# A nanobody on the helical face of a DUF1476 protein

The surface this nanobody covers is helical, with exposed hydrophobic side chains flanked by glutamates and an arginine. It belongs to our target, a DUF1476 domain-containing protein from Pseudomonadota. Every structure here is predicted, and every verdict on binding is computed from those structures rather than measured.

Target sequence: MGRLFEDRERAEELLFARSEEARFLAHCNALRKLAAYAGERRGLDMQATETYAETLISLSVEGHRDAELLEQVRADIAARNDTIDASEMTAVFGRCLASAAEEMRATR

Starting nanobody: QVQLVESGGGLVRTGGSLRLSCAASGSSSLILLWKWYRQAPGLQREWIATIRANGPPRYASSVEGRFTGSRENEETVYLYLNNLEPEDTAVYYCEVFTARGMRTYWGQGTQVTVSS

Computed backbone of the complex, before any changes:
Amino acid sequence: MGRLFEDRERAEELLFARSEEARFLAHCNALRKLAAYAGERRGLDMQATETYAETLISLSVEGHRDAELLEQVRADIAARNDTIDASEMTAVFGRCLASAAEEMRATR
Amino acid sequence: QVQLVESGGGLVRTGGSLRLSCAASGSSSLILLWKWYRQAPGLQREWIATIRANGPPRYASSVEGRFTGSRENEETVYLYLNNLEPEDTAVYYCEVFTARGMRTYWGQGTQVTVSS
Repeated sequence: MGRLFEDRERAEELLFARSEEARFLAHCNALRKLAAYAGERRGLDMQATETYAETLISLSVEGHRDAELLEQVRADIAARNDTIDASEMTAVFGRCLASAAEEMRATR
Repeated sequence: QVQLVESGGGLVRTGGSLRLSCAASGSSSLILLWKWYRQAPGLQREWIATIRANGPPRYASSVEGRFTGSRENEETVYLYLNNLEPEDTAVYYCEVFTARGMRTYWGQGTQVTVSS
């Protein structure tokens, strides 16, 4: 029979690891939603939008901060003669984060 | 669509080592997680390792210190199995989680048999 303290400590470590994974996946999903929003404004088709999403996620995995990613997305929208100010971009991303978190909770 | 092929399994003696690989192919998609599982006859499938695109690998306590996961490139990961014991005899499976569609895919498995 294993020690109760060690069994409880191991269980807590597994729960933390699953929470860490869930947060990472939810954040990646939020970036997918951001790419879809930007893709619609930029006139991207579905495949190009998916490629754009993977580009944003790759930058995030490489250590770029969300603020840097939002700045890049704003620039990409502006290149198509469409504009979104920084506060609106932040609000859009906030909704992407909320939506992604809700989707992760619903699939548990 | 992602296709996964595990390889590197085989028959080894107690104390031996193997390197398993999981190679992804098919339509390109960014892979966010690679997971290794194993299933011995008559037992439930057991999680043993996770390799994340950003962050250190994680291991089940049953294999920590003996097994090491590493990412070779965007499409291939390895699992190094060291100091193998008969209890490690199982089919080893790779699972990947892709950014496209937020979906998972499984390989067919590779057999590891450890003799006394």

Numbering runs sequentially along each chain, not by an antibody scheme. Each variant is made from the best design so far, which we call the parent.

At the start, the binder's CDR1 leucines lie on the target's F24, L25, C28 and I57. CDR2 reaches the target's E20, F24 and V61, while CDR3 spans L25, N29, R32, E50 and E54.

## The loops around the target's F24 and L25

Does a variant with L to I at position 30, K to Y at 35, R to A at 52 and F to L at 97 weaken or strengthen the association with the target?

Prediction: It weakens it, so we keep the parent. The binder's Y35 trades a salt bridge with the target's E21 for a hydrogen bond and packing, and its A52 leaves E20 for F24. Binder I30 slides from the target's E54 toward S58 and V61, while binder L97 adds contact with E21. The whole pose shifts, pulling the binder's L32 and L33 off the target's L25. That lost packing may matter, but we cannot blame any one edit.

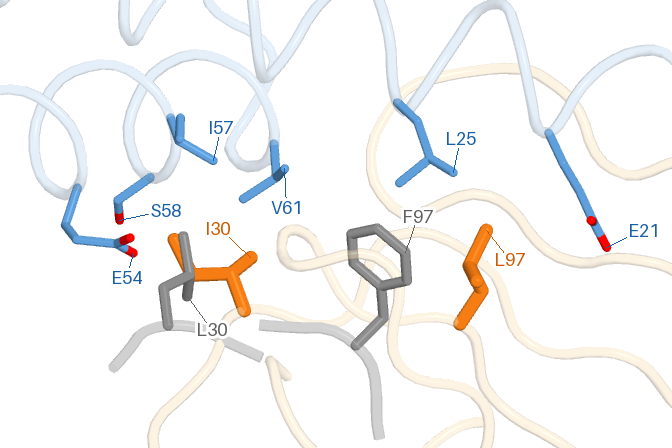
L to I at 30 and F to L at 97 near the target's E21, L25, I57 and V61, with old side chains gray, new ones orange and target residues blue. Throughout, dashed lines are the polar contacts of just the one model drawn; the description keeps to bonds found in a majority of the models.

What is your best estimate: does A to L at position 53 strengthen, weaken or preserve binding?

Prediction: It strengthens binding, and this variant becomes the parent. Both side chains at this CDR2 position rest on the target's V61. Leucine plausibly buries more of that hydrophobic surface, enough to offset the contacts that lapse between binder L32 and target F24, and between binder R100 and target E54.

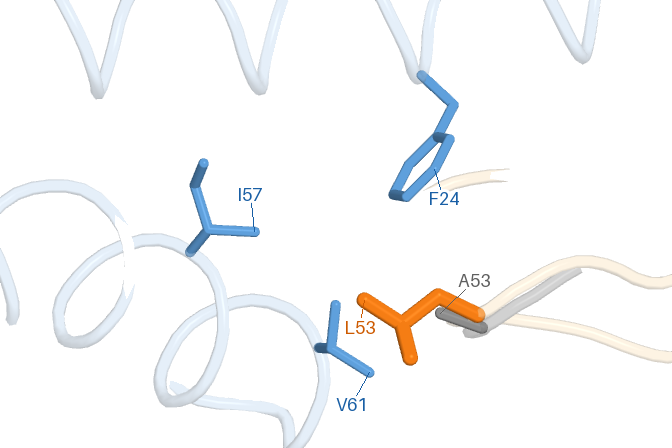
A to L at 53, beside the target's F24, I57 and V61.

Is binding worse or better with S to D at position 28, K to Y at 35, R to K at 52 and N to T at 54?

Prediction: Far worse, and the parent stays. No reliable pose emerges, so we can reason only from the old contacts. The binder's K35 and R52 pair with the target's E21 and E20, and its N54 lies on F24 and V61. The edits disturb all of these and put an acid where the binder grazes the target's E54. Any of them could contribute.

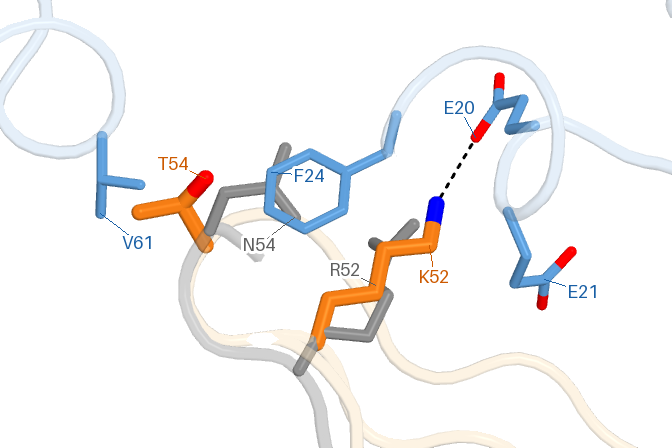
N to T at 54 and R to K at 52, with the target's E20, E21, F24 and V61.

How do S to A at position 29, N to S at 54, F to Y at 97 and M to N at 102 change affinity?

Prediction: They probably lower it sharply, and we discard them. Again the placement is too uncertain to read. In the parent, binder S29 only brushes the target and N54 meets F24 and V61, while binder F97 and M102 both cover the target's L25. Bringing polar groups to that leucine may be costly, since burial strips them of water.

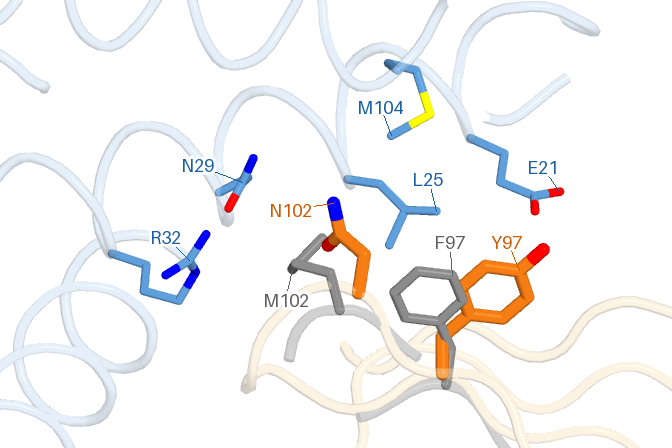
M to N at 102 and F to Y at 97, with the target's E21, L25, N29 and R32.

## From the target's R32 to its E20 edge

Can you tell me whether binding gets worse or better with P to Y at position 56 and M to F at 102?

Prediction: Better, most likely, and both edits carry forward. The binder's F102 keeps methionine's partners, the target's L25, N29 and R32, but offers them a broad, rigid ring. Binder Y56, like the proline, has no lasting contact. Elsewhere, binder L53 gains the target's F24, and binder R100 gains a hydrogen bond to T51 and recovers its salt bridge with E54. The phenylalanine is a tempting explanation, but it is not tested alone.

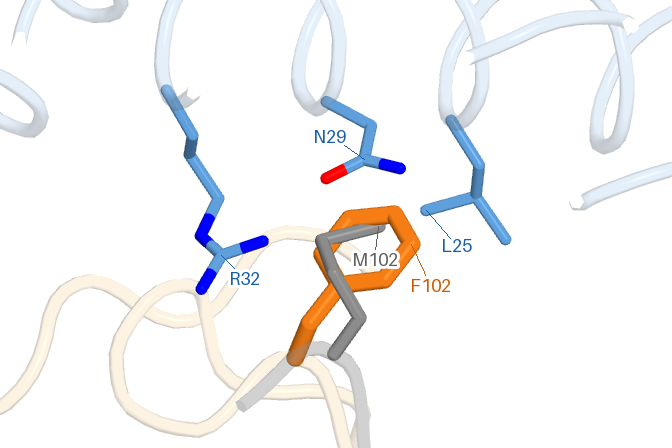
M to F at 102, against the target's L25, N29 and R32.

Does a variant with R to A at position 52, P to L at 57, R to D at 58 and T to S at 104 weaken or strengthen the association?

Prediction: It strengthens it, giving us a new parent. The binder's R52 only skims the target's E20, whereas A52 settles on F24. Binder D58 gives up arginine's salt bridge with E20 and just grazes A17, and positions 57 and 104 still make no stable contact. Binder Y56 now lies against the target's E20, perhaps because the long arginines have made room. Notice that A52 also appears in our first variant, so its company seems to matter.

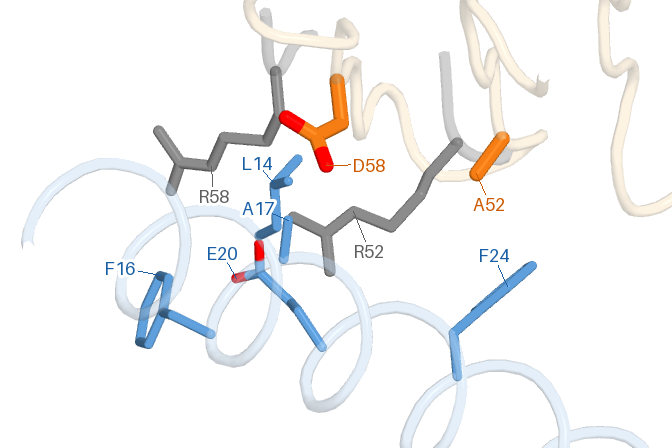
R to A at 52 and R to D at 58, with the target's A17, E20 and F24.

By your estimate, does G to E at position 101 strengthen, weaken or preserve binding?

Prediction: It preserves binding, and the parent stands. This CDR3 glycine lies just within reach of the target's R32 and E50, but the glutamate engages neither consistently. The binder's R100 gains a backbone hydrogen bond to R32 while losing its bond to T51 and its packing on E54. A nearby opposite charge does not guarantee a salt bridge.

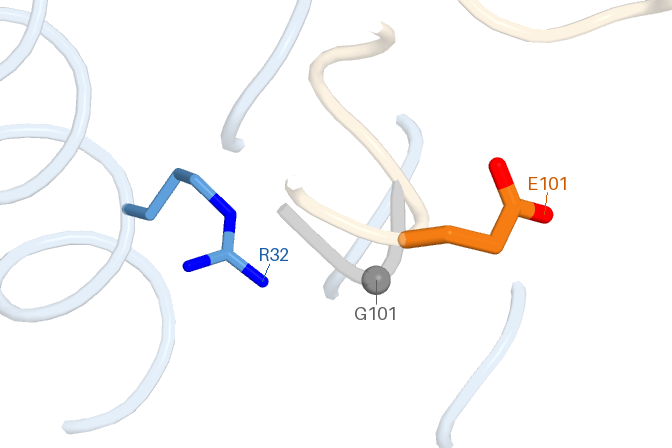
G to E at 101, near the target's R32.

Is binding worse or better with L to A at position 53 and Y to P at 56?

Prediction: Far worse, so the parent keeps both residues. These edits restore the starting side chains. The binder's A53 holds the target's V61 but loses F24, and its P56 abandons E20 and E21. Binder L30 also leaves the target's E54, and binder L32 leaves L25. This fits the earlier gain from leucine at 53, though proline may share the blame.

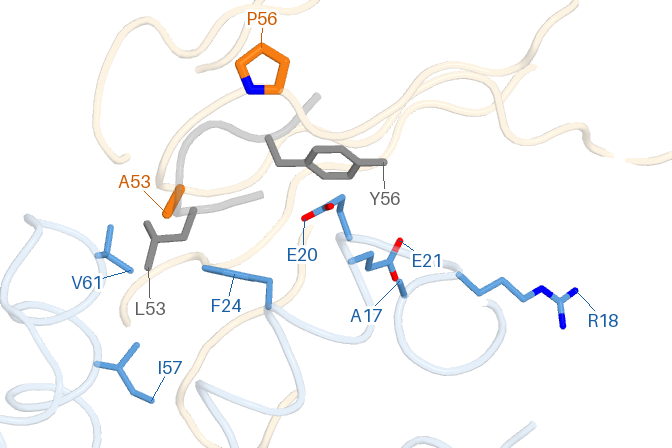
L to A at 53 and Y to P at 56, with the target's E20, E21, F24 and V61.

How does D to Q at position 58 change affinity?

Prediction: It probably leaves it unchanged, and we retain aspartate. The binder's glutamine lies against the target's A17, which aspartate only grazes. Neither that contact nor the negative charge appears to count for much at this edge.

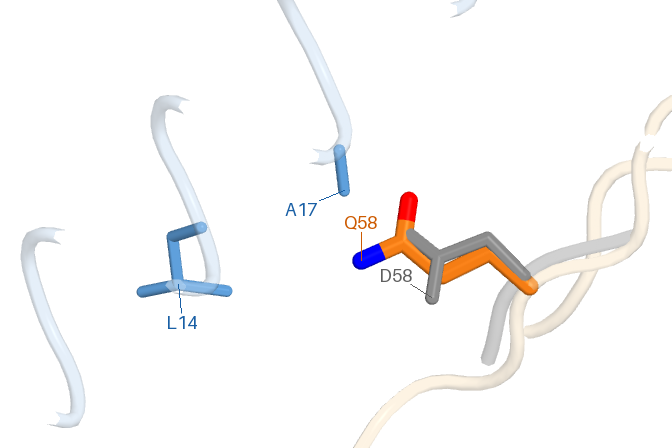
D to Q at 58, near the target's L14 and A17.

Can you tell me whether binding gets worse or better with N to A at position 54, Y to F at 56, Y to E at 59 and F to I at 102?

Prediction: Much worse, most likely, and none is kept. The binder's A54 loses the target's F24, as do its A52 and L53. Binder F56 keeps E20 but loses E21, binder I102 no longer reaches R32, and position 59 stays out of steady contact. CDR2's retreat from the target's F24 and the thinner cover at 102 are both plausible causes.

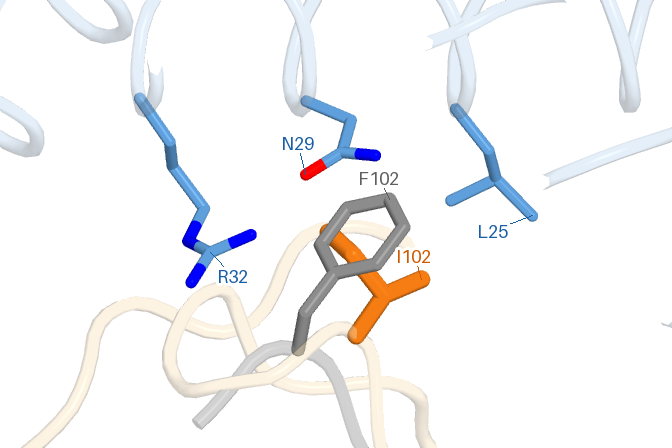
F to I at 102, with the target's L25, N29 and R32.

Does a variant with L to Y at position 30 and N to L at 54 weaken or strengthen the association?

Prediction: It weakens it greatly, leaving the parent in place. The binder's Y30 adds the target's S58 but loses the backbone hydrogen bond to E54, and its L54 adds V61. Meanwhile binder L33 and A52 come off the target's F24, and binder Y56 comes off E20. The new side chains may gain their contacts by displacing their neighbors.

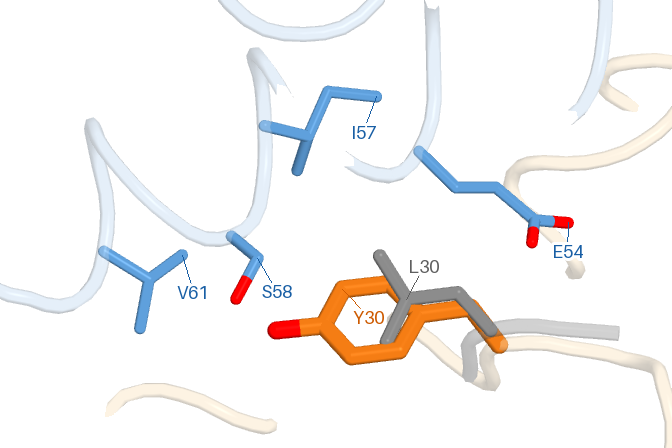
L to Y at 30, with the target's E54, I57, S58 and V61.

Would you estimate that Y to K at position 56 strengthens, weakens or preserves binding?

Prediction: It preserves it, and tyrosine stays. The binder's lysine replaces ring packing on the target's E20 and E21 with a salt bridge to E20. Binder A52 loses F24, and binder R100 loses its salt bridge with E50, at no evident net cost. This acidic edge appears to accept either a ring or a positive charge.

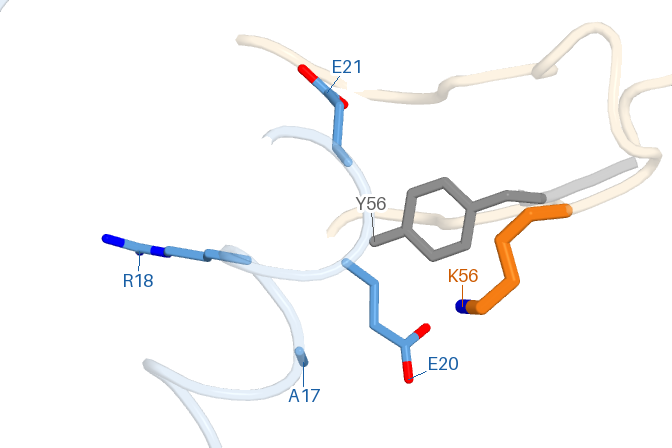
Y to K at 56, beside the target's E20 and E21.

## The surface around the target's C28

Is binding worse or better with A to W at position 99?

Prediction: Far worse, so alanine remains. In the parent, this CDR3 residue hydrogen-bonds through its backbone to the target's R32. Tryptophan loses that bond while spreading across the target's C28, R32, A53, E54 and I57, and binder R100 stops packing on E54. The large ring probably crowds the loop out of position, despite all it touches.

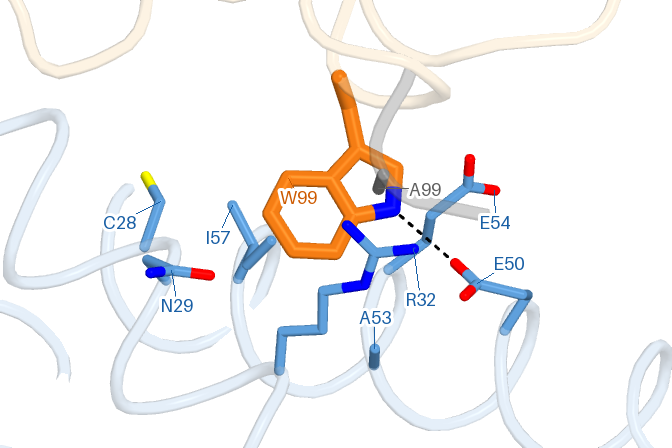
A to W at 99, among the target's C28, R32, A53, E54 and I57.

How do F to M at position 97 and G to I at 101 change affinity?

Prediction: They probably lower it, and we keep the parent. The binder's M97 still meets the target's L25, and its I101 only brushes R32. Binder R100, however, lets go of the target's T51 and E54. Glutamate at 101 is tolerated, so glycine is not essential. The cost could come from isoleucine's branching or from losing the ring at 97.

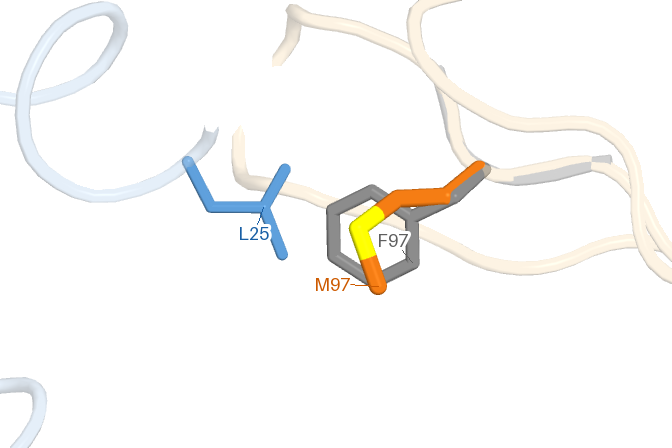
F to M at 97 near the target's L25, with the old binder laid onto the new pose.

Can you tell me whether binding gets worse or better with L to D at position 32?

Prediction: Much worse, most likely, and leucine stays. This CDR1 residue nestles among the target's L25, C28 and I57, and with aspartate no trustworthy pose is found. Burying a charge among these nonpolar side chains is the likely penalty.

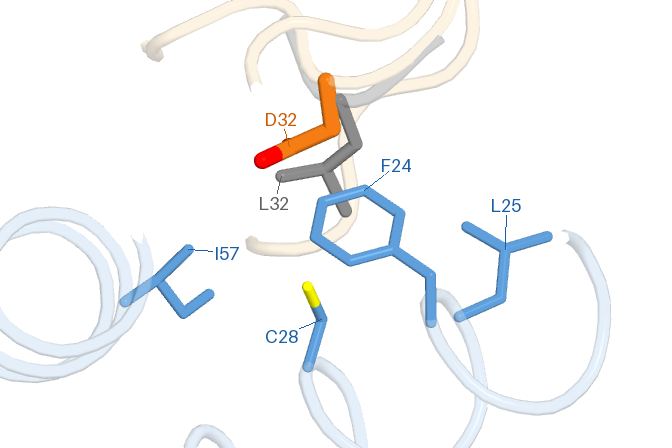
L to D at 32, with the variant laid onto the parent's pose beside the target's F24, L25, C28 and I57.

Does a variant with N to W at position 54 and F to L at 102 weaken or strengthen the association?

Prediction: It weakens it greatly, and the parent holds. The binder's W54 stays on the target's F24 and adds a hydrogen bond to E20, while its L102 swaps L25 for C28. Binder L30 loses both E54 and I57 on the target and moves to S58. Either edit could be unseating CDR1.

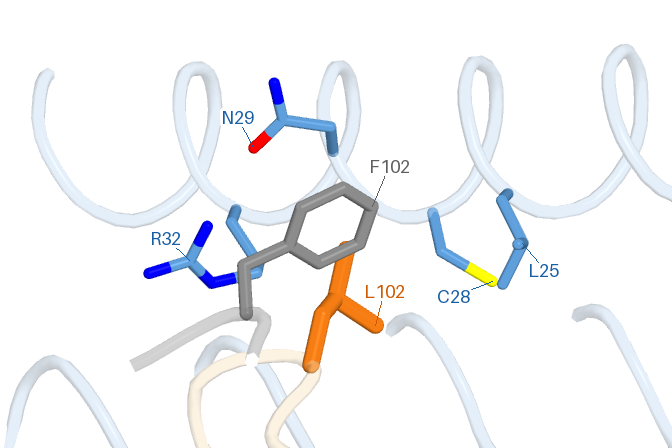
F to L at 102, with the target's L25, C28, N29 and R32.

## What this surface asks of a binder

The best design overall is that parent, with a confidently modelled interface and far better predicted binding than the start. It carries A52, L53, Y56, L57, D58, F102 and S104.

Final nanobody: QVQLVESGGGLVRTGGSLRLSCAASGSSSLILLWKWYRQAPGLQREWIATIALNGYLDYASSVEGRFTGSRENEETVYLYLNNLEPEDTAVYYCEVFTARGFRSYWGQGTQVTVSS

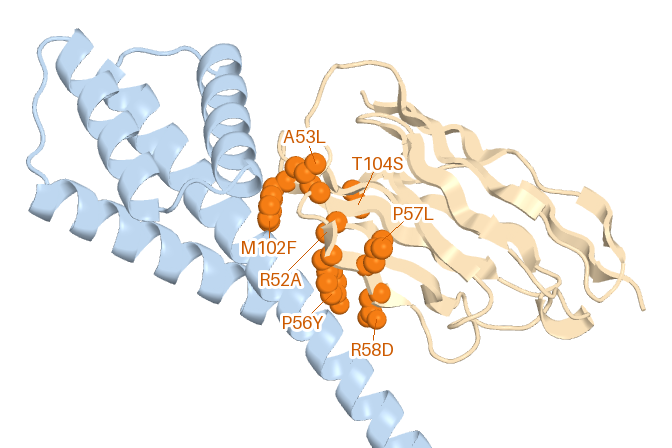
The final complex, with the target pale blue, the binder pale orange and side chains that differ from the start as orange spheres.

The predictions favor hydrophobic cover over the target's F24, L25, C28, I57 and V61. Single edits support leucine at binder positions 32 and 53, and a small residue at 99, whose backbone meets the target's R32. The binder's L30, L33, F97 and F102 complete that cover, with A52 and N54 against the target's F24. These rest on weaker evidence: every replacement of N54, for example, fares badly, but always alongside other edits.

Around the rim, the favored design pairs binder K35 with the target's E21, and binder R100 with E50, T51 and E54. There is some freedom here, with Y or K at binder position 56, D or Q at 58, and G or E at 101. The predictions argue against charge in the hydrophobic center, a bulky ring at 99, and new contacts that come at the expense of the existing packing.